# Binding a Bacillaceae alpha/beta hydrolase with a minibinder

A tyrosine on one helix was the landmark of the site on the target, an alpha/beta hydrolase from Bacillaceae. The starting design, an 83-residue minibinder, set a helix against that ring and a strand alongside a strand of the target.

Target sequence, possibly a single domain: MKKARVSKLGVPYMHIGTGDPLVLIHGLGEVKEGWEDQFELADQYELIIPDLRGHGECSKTDGISIENFALDILGLLNELKIESAHILGLSMGGAVAQEIYRQAPERCRTLL

Starting binder: SPKLSVVFAFLFKDRKLIQESLRALRRAPDIVAIIVFIRNEEGRRMAERFEEILEEHGVDFDVEEETVEVGGETVVRKTYRRR

All structures and binding effects were computed rather than measured, and may be mistaken. Each binder mutant was made from, and compared with, the incumbent, the best design up to that point.

## The target's C-terminal loop and tyrosine helix

V6A/R26H changed binder Val6, which lay against target Leu111, and binder Arg26, which hydrogen-bonded to target Gln44. Should the binder carry both, the prediction ran, its affinity would fall sharply. The mutant could not be placed reliably on the target. Shortening both side chains may have removed useful contacts.

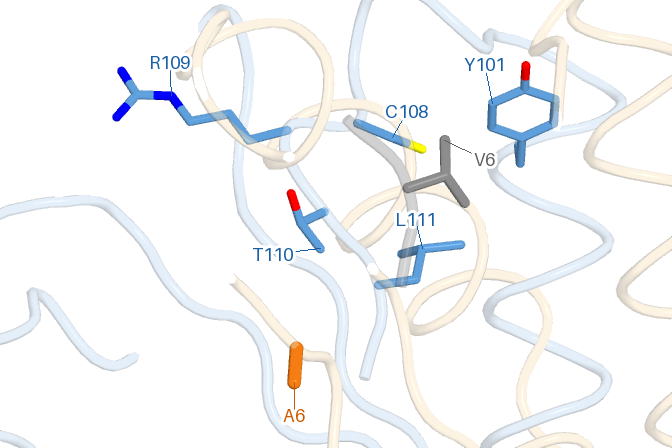
V6A near target Cys108 and Leu111, with the old side chain gray, the new one orange and target residues blue. Each close-up shows one of several predicted models, with close polar atoms joined by dashes; a bond that most other predictions lack is treated as absent in the text.

S5A/L25A replaced binder Ser5, whose backbone bonded to those of target Cys108 and Arg109, and binder Leu25, which rested on target Thr110. Carrying these, the modelled complex appeared more stable, and the mutant became the incumbent. Binder Ala5 made a backbone hydrogen bond to target Thr110, while binder Ala25 had no lasting contact. Removing the leucine may have let the target loop settle differently.

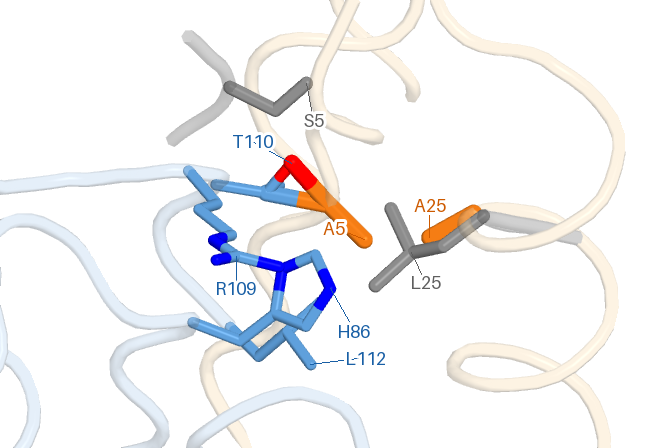
S5A/L25A with target His86, Arg109, Thr110 and Leu112.

I31G/I53H altered binder Ile31, whose backbone bonded to target Thr110, and binder Ile53, which sat against target Gln98, Tyr101 and Arg102. Affinity was estimated to be far lower than the incumbent's. No dependable bound structure emerged. Glycine may have loosened its loop, or polar histidine may have covered the tyrosine poorly.

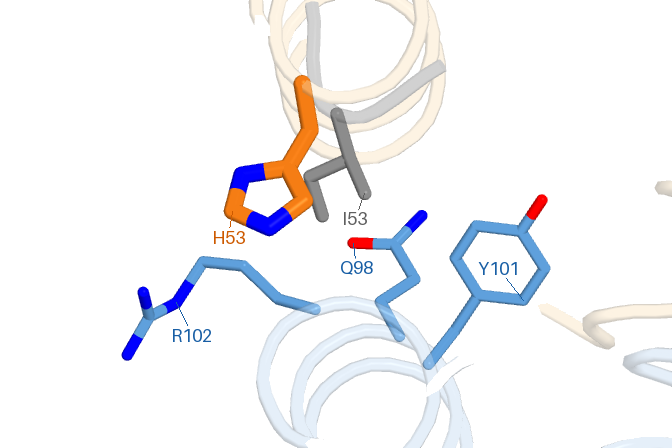
I53H with target Gln98, Tyr101 and Arg102.

K3Y/A9V changed binder Lys3, which had no persistent partner, and binder Ala9, which grazed target Gly89. The predicted call was enhanced binding, and both mutations joined S5A/L25A in the incumbent. Binder Tyr3 lay on target Leu111, binder Val9 met target Gly94 and Gln98, and binder Val7 gained target Cys108. Both new side chains plausibly buried more nonpolar surface, though their contributions could not be separated.

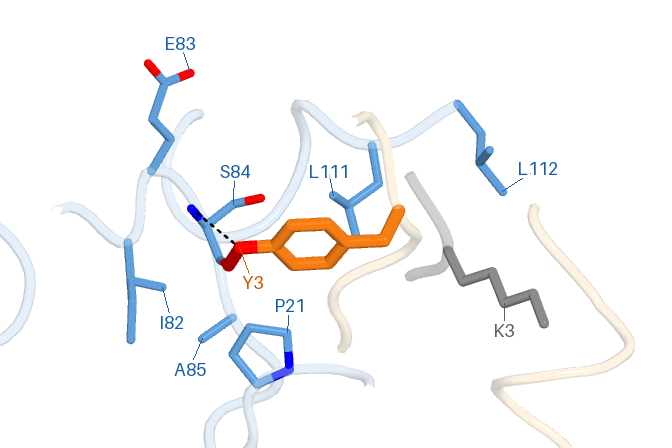
K3Y with target Ser84, Leu111 and Leu112 among the surrounding residues.

## The paired strands and flanking helices

F10Y/M46L changed binder Phe10, which touched target Leu88 and paired with the backbone of Gly89 and Ser91, and binder Met46, which touched target Ala95 and Gln98. With these, the binder's predicted hold loosened. Binder Tyr10 only brushed target Leu90, and binder Leu46 kept its backbone bond to target Gln98 but no longer packed there. The added hydroxyl may have unseated the strand, which also lost contact with target His86 and Cys108.

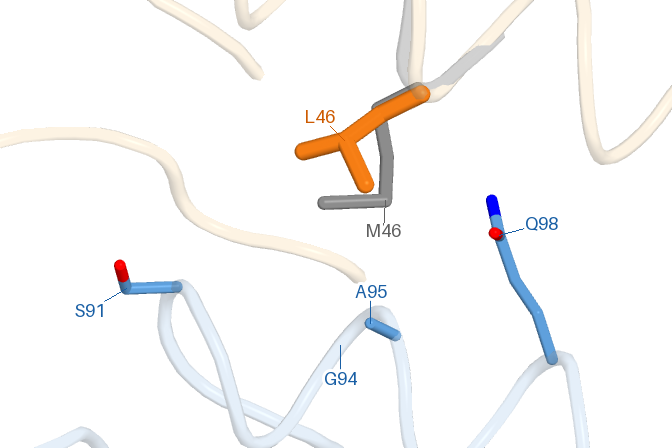
M46L with target Ser91, Gly94, Ala95 and Gln98.

V9I/L22Y enlarged binder Val9, beside target Gly94 and Gln98, and binder Leu22, nestled among the target's own Leu22, Leu41 and Tyr45. Should the binder carry them, its affinity was expected to fall steeply. Binder Ile9 kept the same partners, but binder Tyr22 exchanged target Tyr45 for Leu88, and binder Arg26 lost its salt bridge to target Asp20. The ring was perhaps too bulky for this hydrophobic patch.

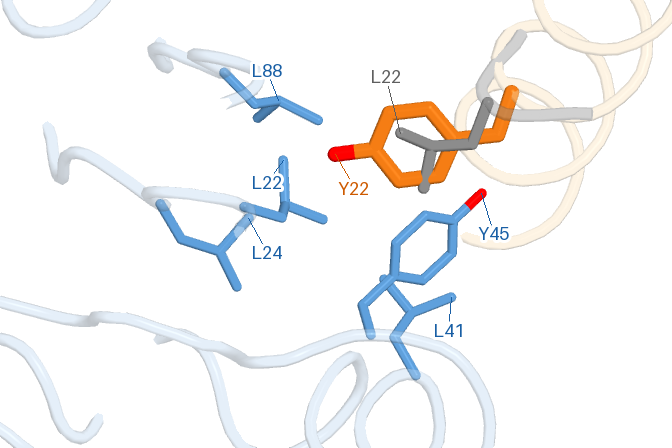
Binder L22Y with target Leu22, Leu41, Tyr45 and Leu88.

V6M/H57Y replaced binder Val6, by then touching target His86 and backbone-paired with Ile87, and binder His57, which touched target Tyr101, Arg102 and Pro105 and bonded to the Arg102 backbone. The computed complex appeared much less stable than the incumbent's. Its arrangement was too uncertain to reveal why, though either larger side chain could have crowded its site.

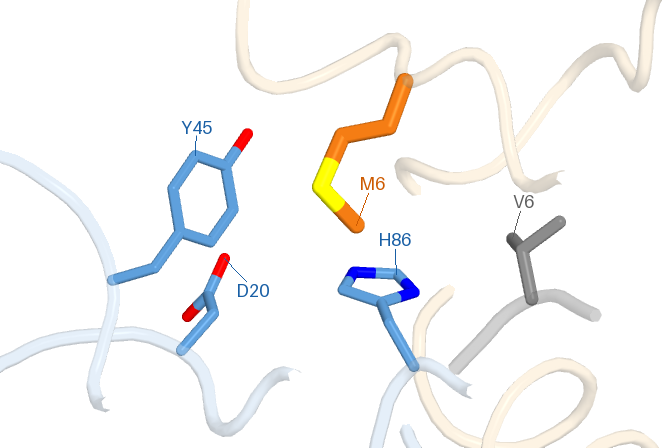
V6M with target Asp20, Tyr45 and His86.

F10V/R82Q removed the binder's Phe10 ring from target Leu88 and neutralized binder Arg82, which sat near the likewise positive target Arg109. Affinity was estimated to be lower than the incumbent's. Neither new residue kept a contact, and binder His57 came off target Tyr101. Losing the ring probably outweighed any relief of repulsion.

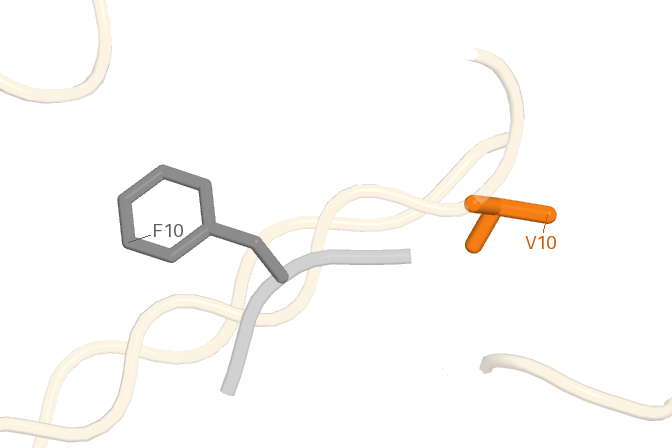
F10V, with no target residue near enough to be drawn.

L11M/L22I changed binder Leu11, against target Ser91, and binder Leu22, in the patch formed by target Leu22, Leu41 and Tyr45. The prediction was reduced binding. Binder Met11 skimmed target Leu90 and Ser91, while binder Ile22 retained only target Tyr45. Isoleucine branches closer to the backbone than leucine and may not have reached across the patch.

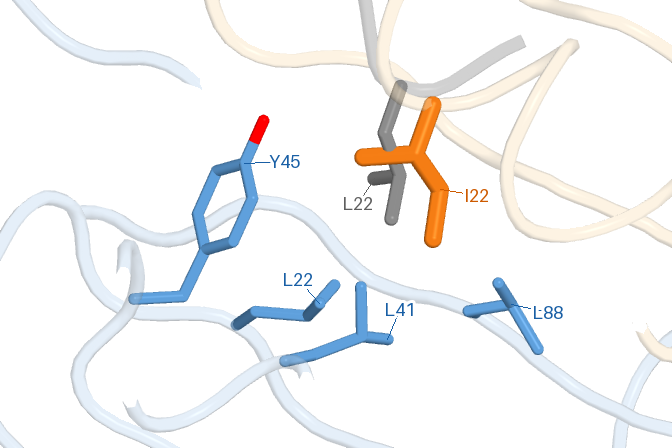
Binder L22I with target Leu22, Leu41, Tyr45 and Leu88.

## The binder's N-terminal segment and its neighbors

A5L/L54I altered binder Ala5, against target Cys108, and binder Leu54, against target Tyr101. With this pair, the modelled hold loosened greatly. Binder Ile54 still met the tyrosine, but binder Leu5 only grazed target Ile87 and Thr110, and its neighbors lost packing against target Leu111, Cys108 and His86. This suggested crowding at position 5, without clearing L54I.

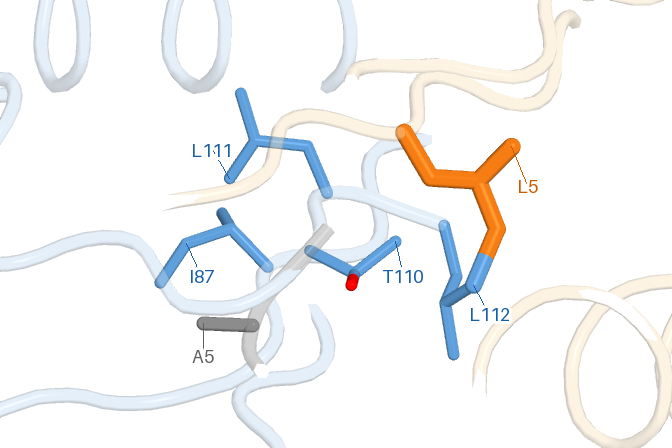
A5L with target Ile87, Thr110, Leu111 and Leu112.

V6A/F8W changed binder Val6 and Phe8, which both touched target His86 and paired with the Ile87 backbone; the phenylalanine also engaged target Leu88 and Gly89. Should the binder carry these, its affinity was predicted to fall. Binder Ala6 had no stable partner, and binder Trp8 lightly touched target Gly89 and Gly94. Their backbone bonds were gone, suggesting that strand pairing depended on side-chain fit.

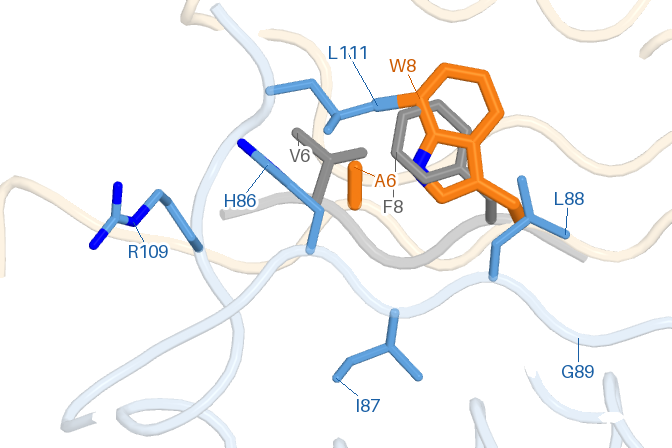
V6A/F8W with target His86, Ile87, Leu88 and Gly89.

L11R/E42R put arginines in place of binder Leu11, which leaned on target Ser91, and binder Glu42, which just reached it. Carrying them, the predicted complex appeared less stable than the incumbent's. Binder Arg11 brushed target Leu90, and binder Arg42 found no steady partner. The binder strand gained contacts at target Ser91 and Gly94 while others nearby were lost, so the added charge may have made it slip.

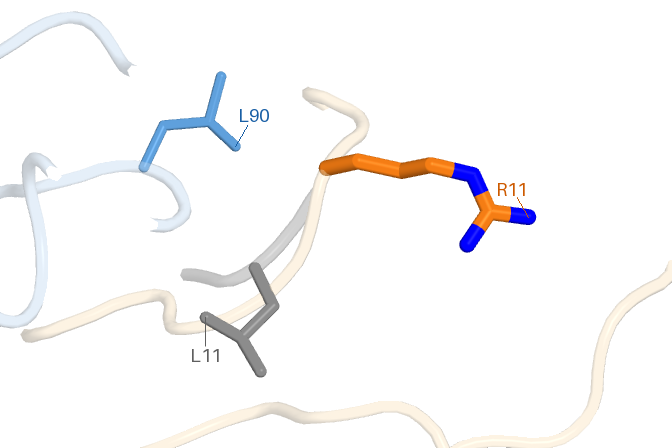
L11R with target Leu90.

A5G/V7F changed binder Ala5, on target Cys108, and binder Val7, among target Ala97, Tyr101 and Cys108. Estimated affinity was far below the incumbent's. Binder Gly5 bonded to the target Cys108 backbone, and binder Phe7 met target Ile87, Ala97, Gln98 and Tyr101, but binder Tyr3 and Val6 lost their packing. The larger ring may have wedged its neighbors away.

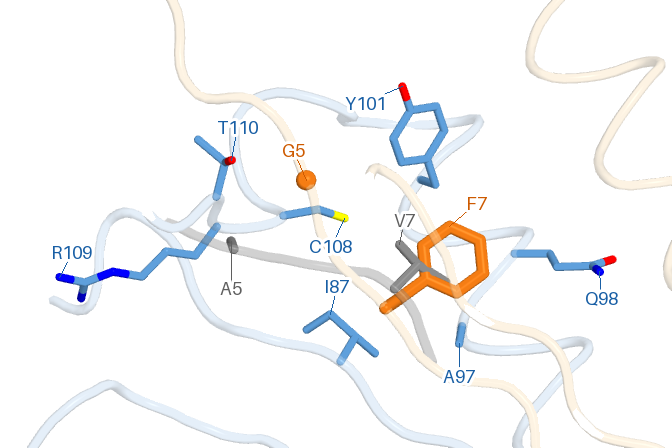
A5G/V7F with target Ile87, Ala97, Tyr101 and Cys108.

F10Y/L11D replaced binder Phe10, which lay along target Leu88, Gly89 and Ser91, and binder Leu11, also on that serine. With both, the computed hold weakened. Binder Tyr10 skimmed target Leu90 and Ser91, and binder Asp11 held no contact. The binder shifted, its residues 3 to 5 bonding to the backbone of target Arg109 and Leu111. Greater polarity probably disfavored the original seating.

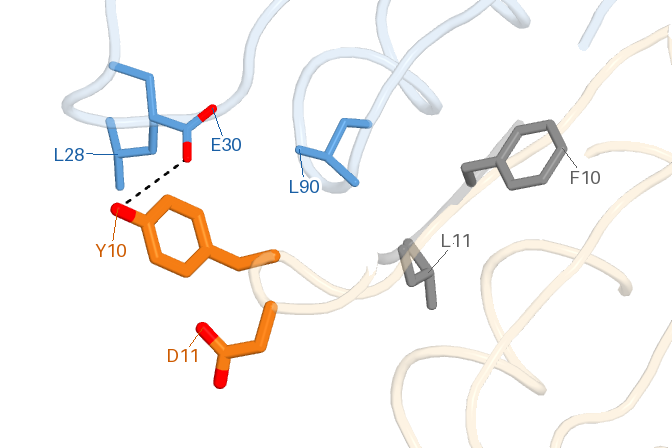
F10Y/L11D with target Leu28, Glu30 and Leu90.

V7F/L54I changed binder Val7 and Leu54, both touching target Tyr101, the valine also touching target Ala97 and Cys108. The predicted call was greatly reduced binding. Both new residues still reached the tyrosine, but binder Tyr3, Phe8 and Val9 lost target Leu111, His86 and Gln98, respectively. Excess bulk at position 7 again seemed likely, although neither mutation was tried alone.

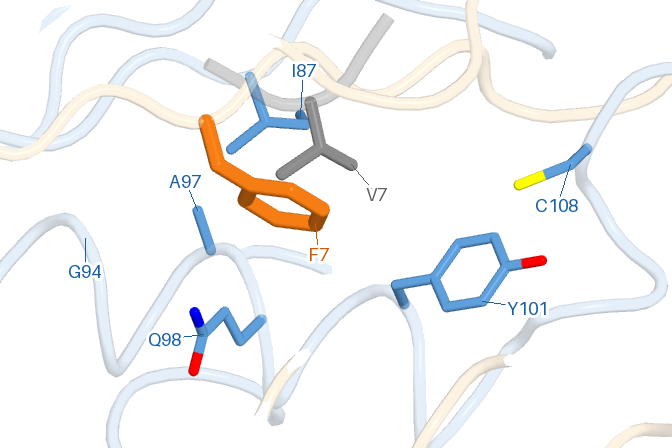
V7F with target Ala97, Gln98, Tyr101 and Cys108.

P2I/F10P replaced binder Pro2, at the edge of target Leu111 and Leu112, and binder Phe10, paired with the target strand. Should the binder carry these, its affinity was expected to drop. Binder Ile2 grazed target Cys108 and Arg109, binder Pro10 had no lasting contact, and the binder moved, taking its Val7 off target Ala97 and Tyr101. Proline lacks both the aromatic ring and a backbone NH, which probably undermined the pairing.

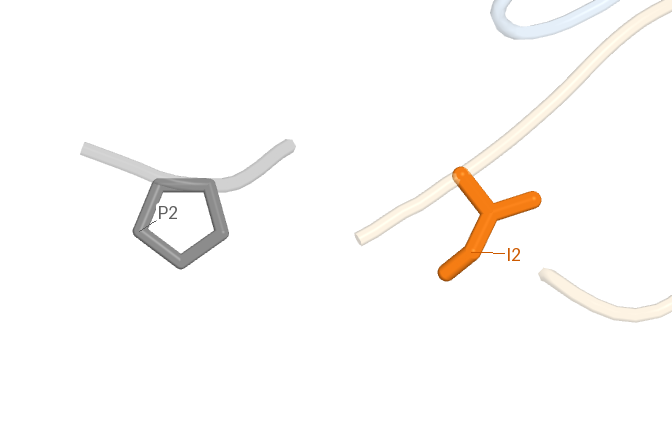
P2I, with no target residue near enough to be drawn.

## The whole interface

The best design was K3Y/S5A/A9V/L25A, predicted to bind far better than the start, with a confidently modelled interface.

Final binder: SPYLAVVFVFLFKDRKLIQESLRAARRAPDIVAIIVFIRNEEGRRMAERFEEILEEHGVDFDVEEETVEVGGETVVRKTYRRR

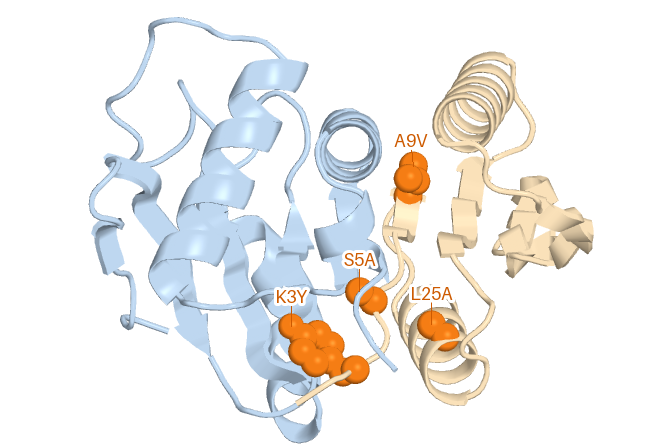
The final complex, with the target pale blue, the binder pale orange and the K3Y/S5A/A9V/L25A side chains as orange spheres.

The predictions favored a binder whose Val6, Phe8 and Phe10 paired with the backbone of target Ile87, Gly89 and Ser91 while covering target His86 and Leu88. Between them, compact binder valines at 7 and 9 faced the target helix. They also favored binder Tyr3 on target Leu111, a small Ala5 on target Cys108, and Leu11 on target Ser91, with alanine sufficient at binder position 25.

On one flank, binder Leu22 fitted the patch around target Leu41 and Tyr45, and binder Arg15 and Arg26 formed salt bridges with target Glu40 and Asp20. On the other, binder Phe50, Ile53, Leu54 and His57 surrounded target Tyr101 with largely nonpolar surface.

The predictions disfavored extra bulk at binder positions 5, 7 and 22, charge at 11, and every tested replacement of binder Val6 or Phe10. Because mutations always came in pairs, each of these preferences remained an inference. Overall, they favored side chains that filled the available space without disturbing the paired backbones.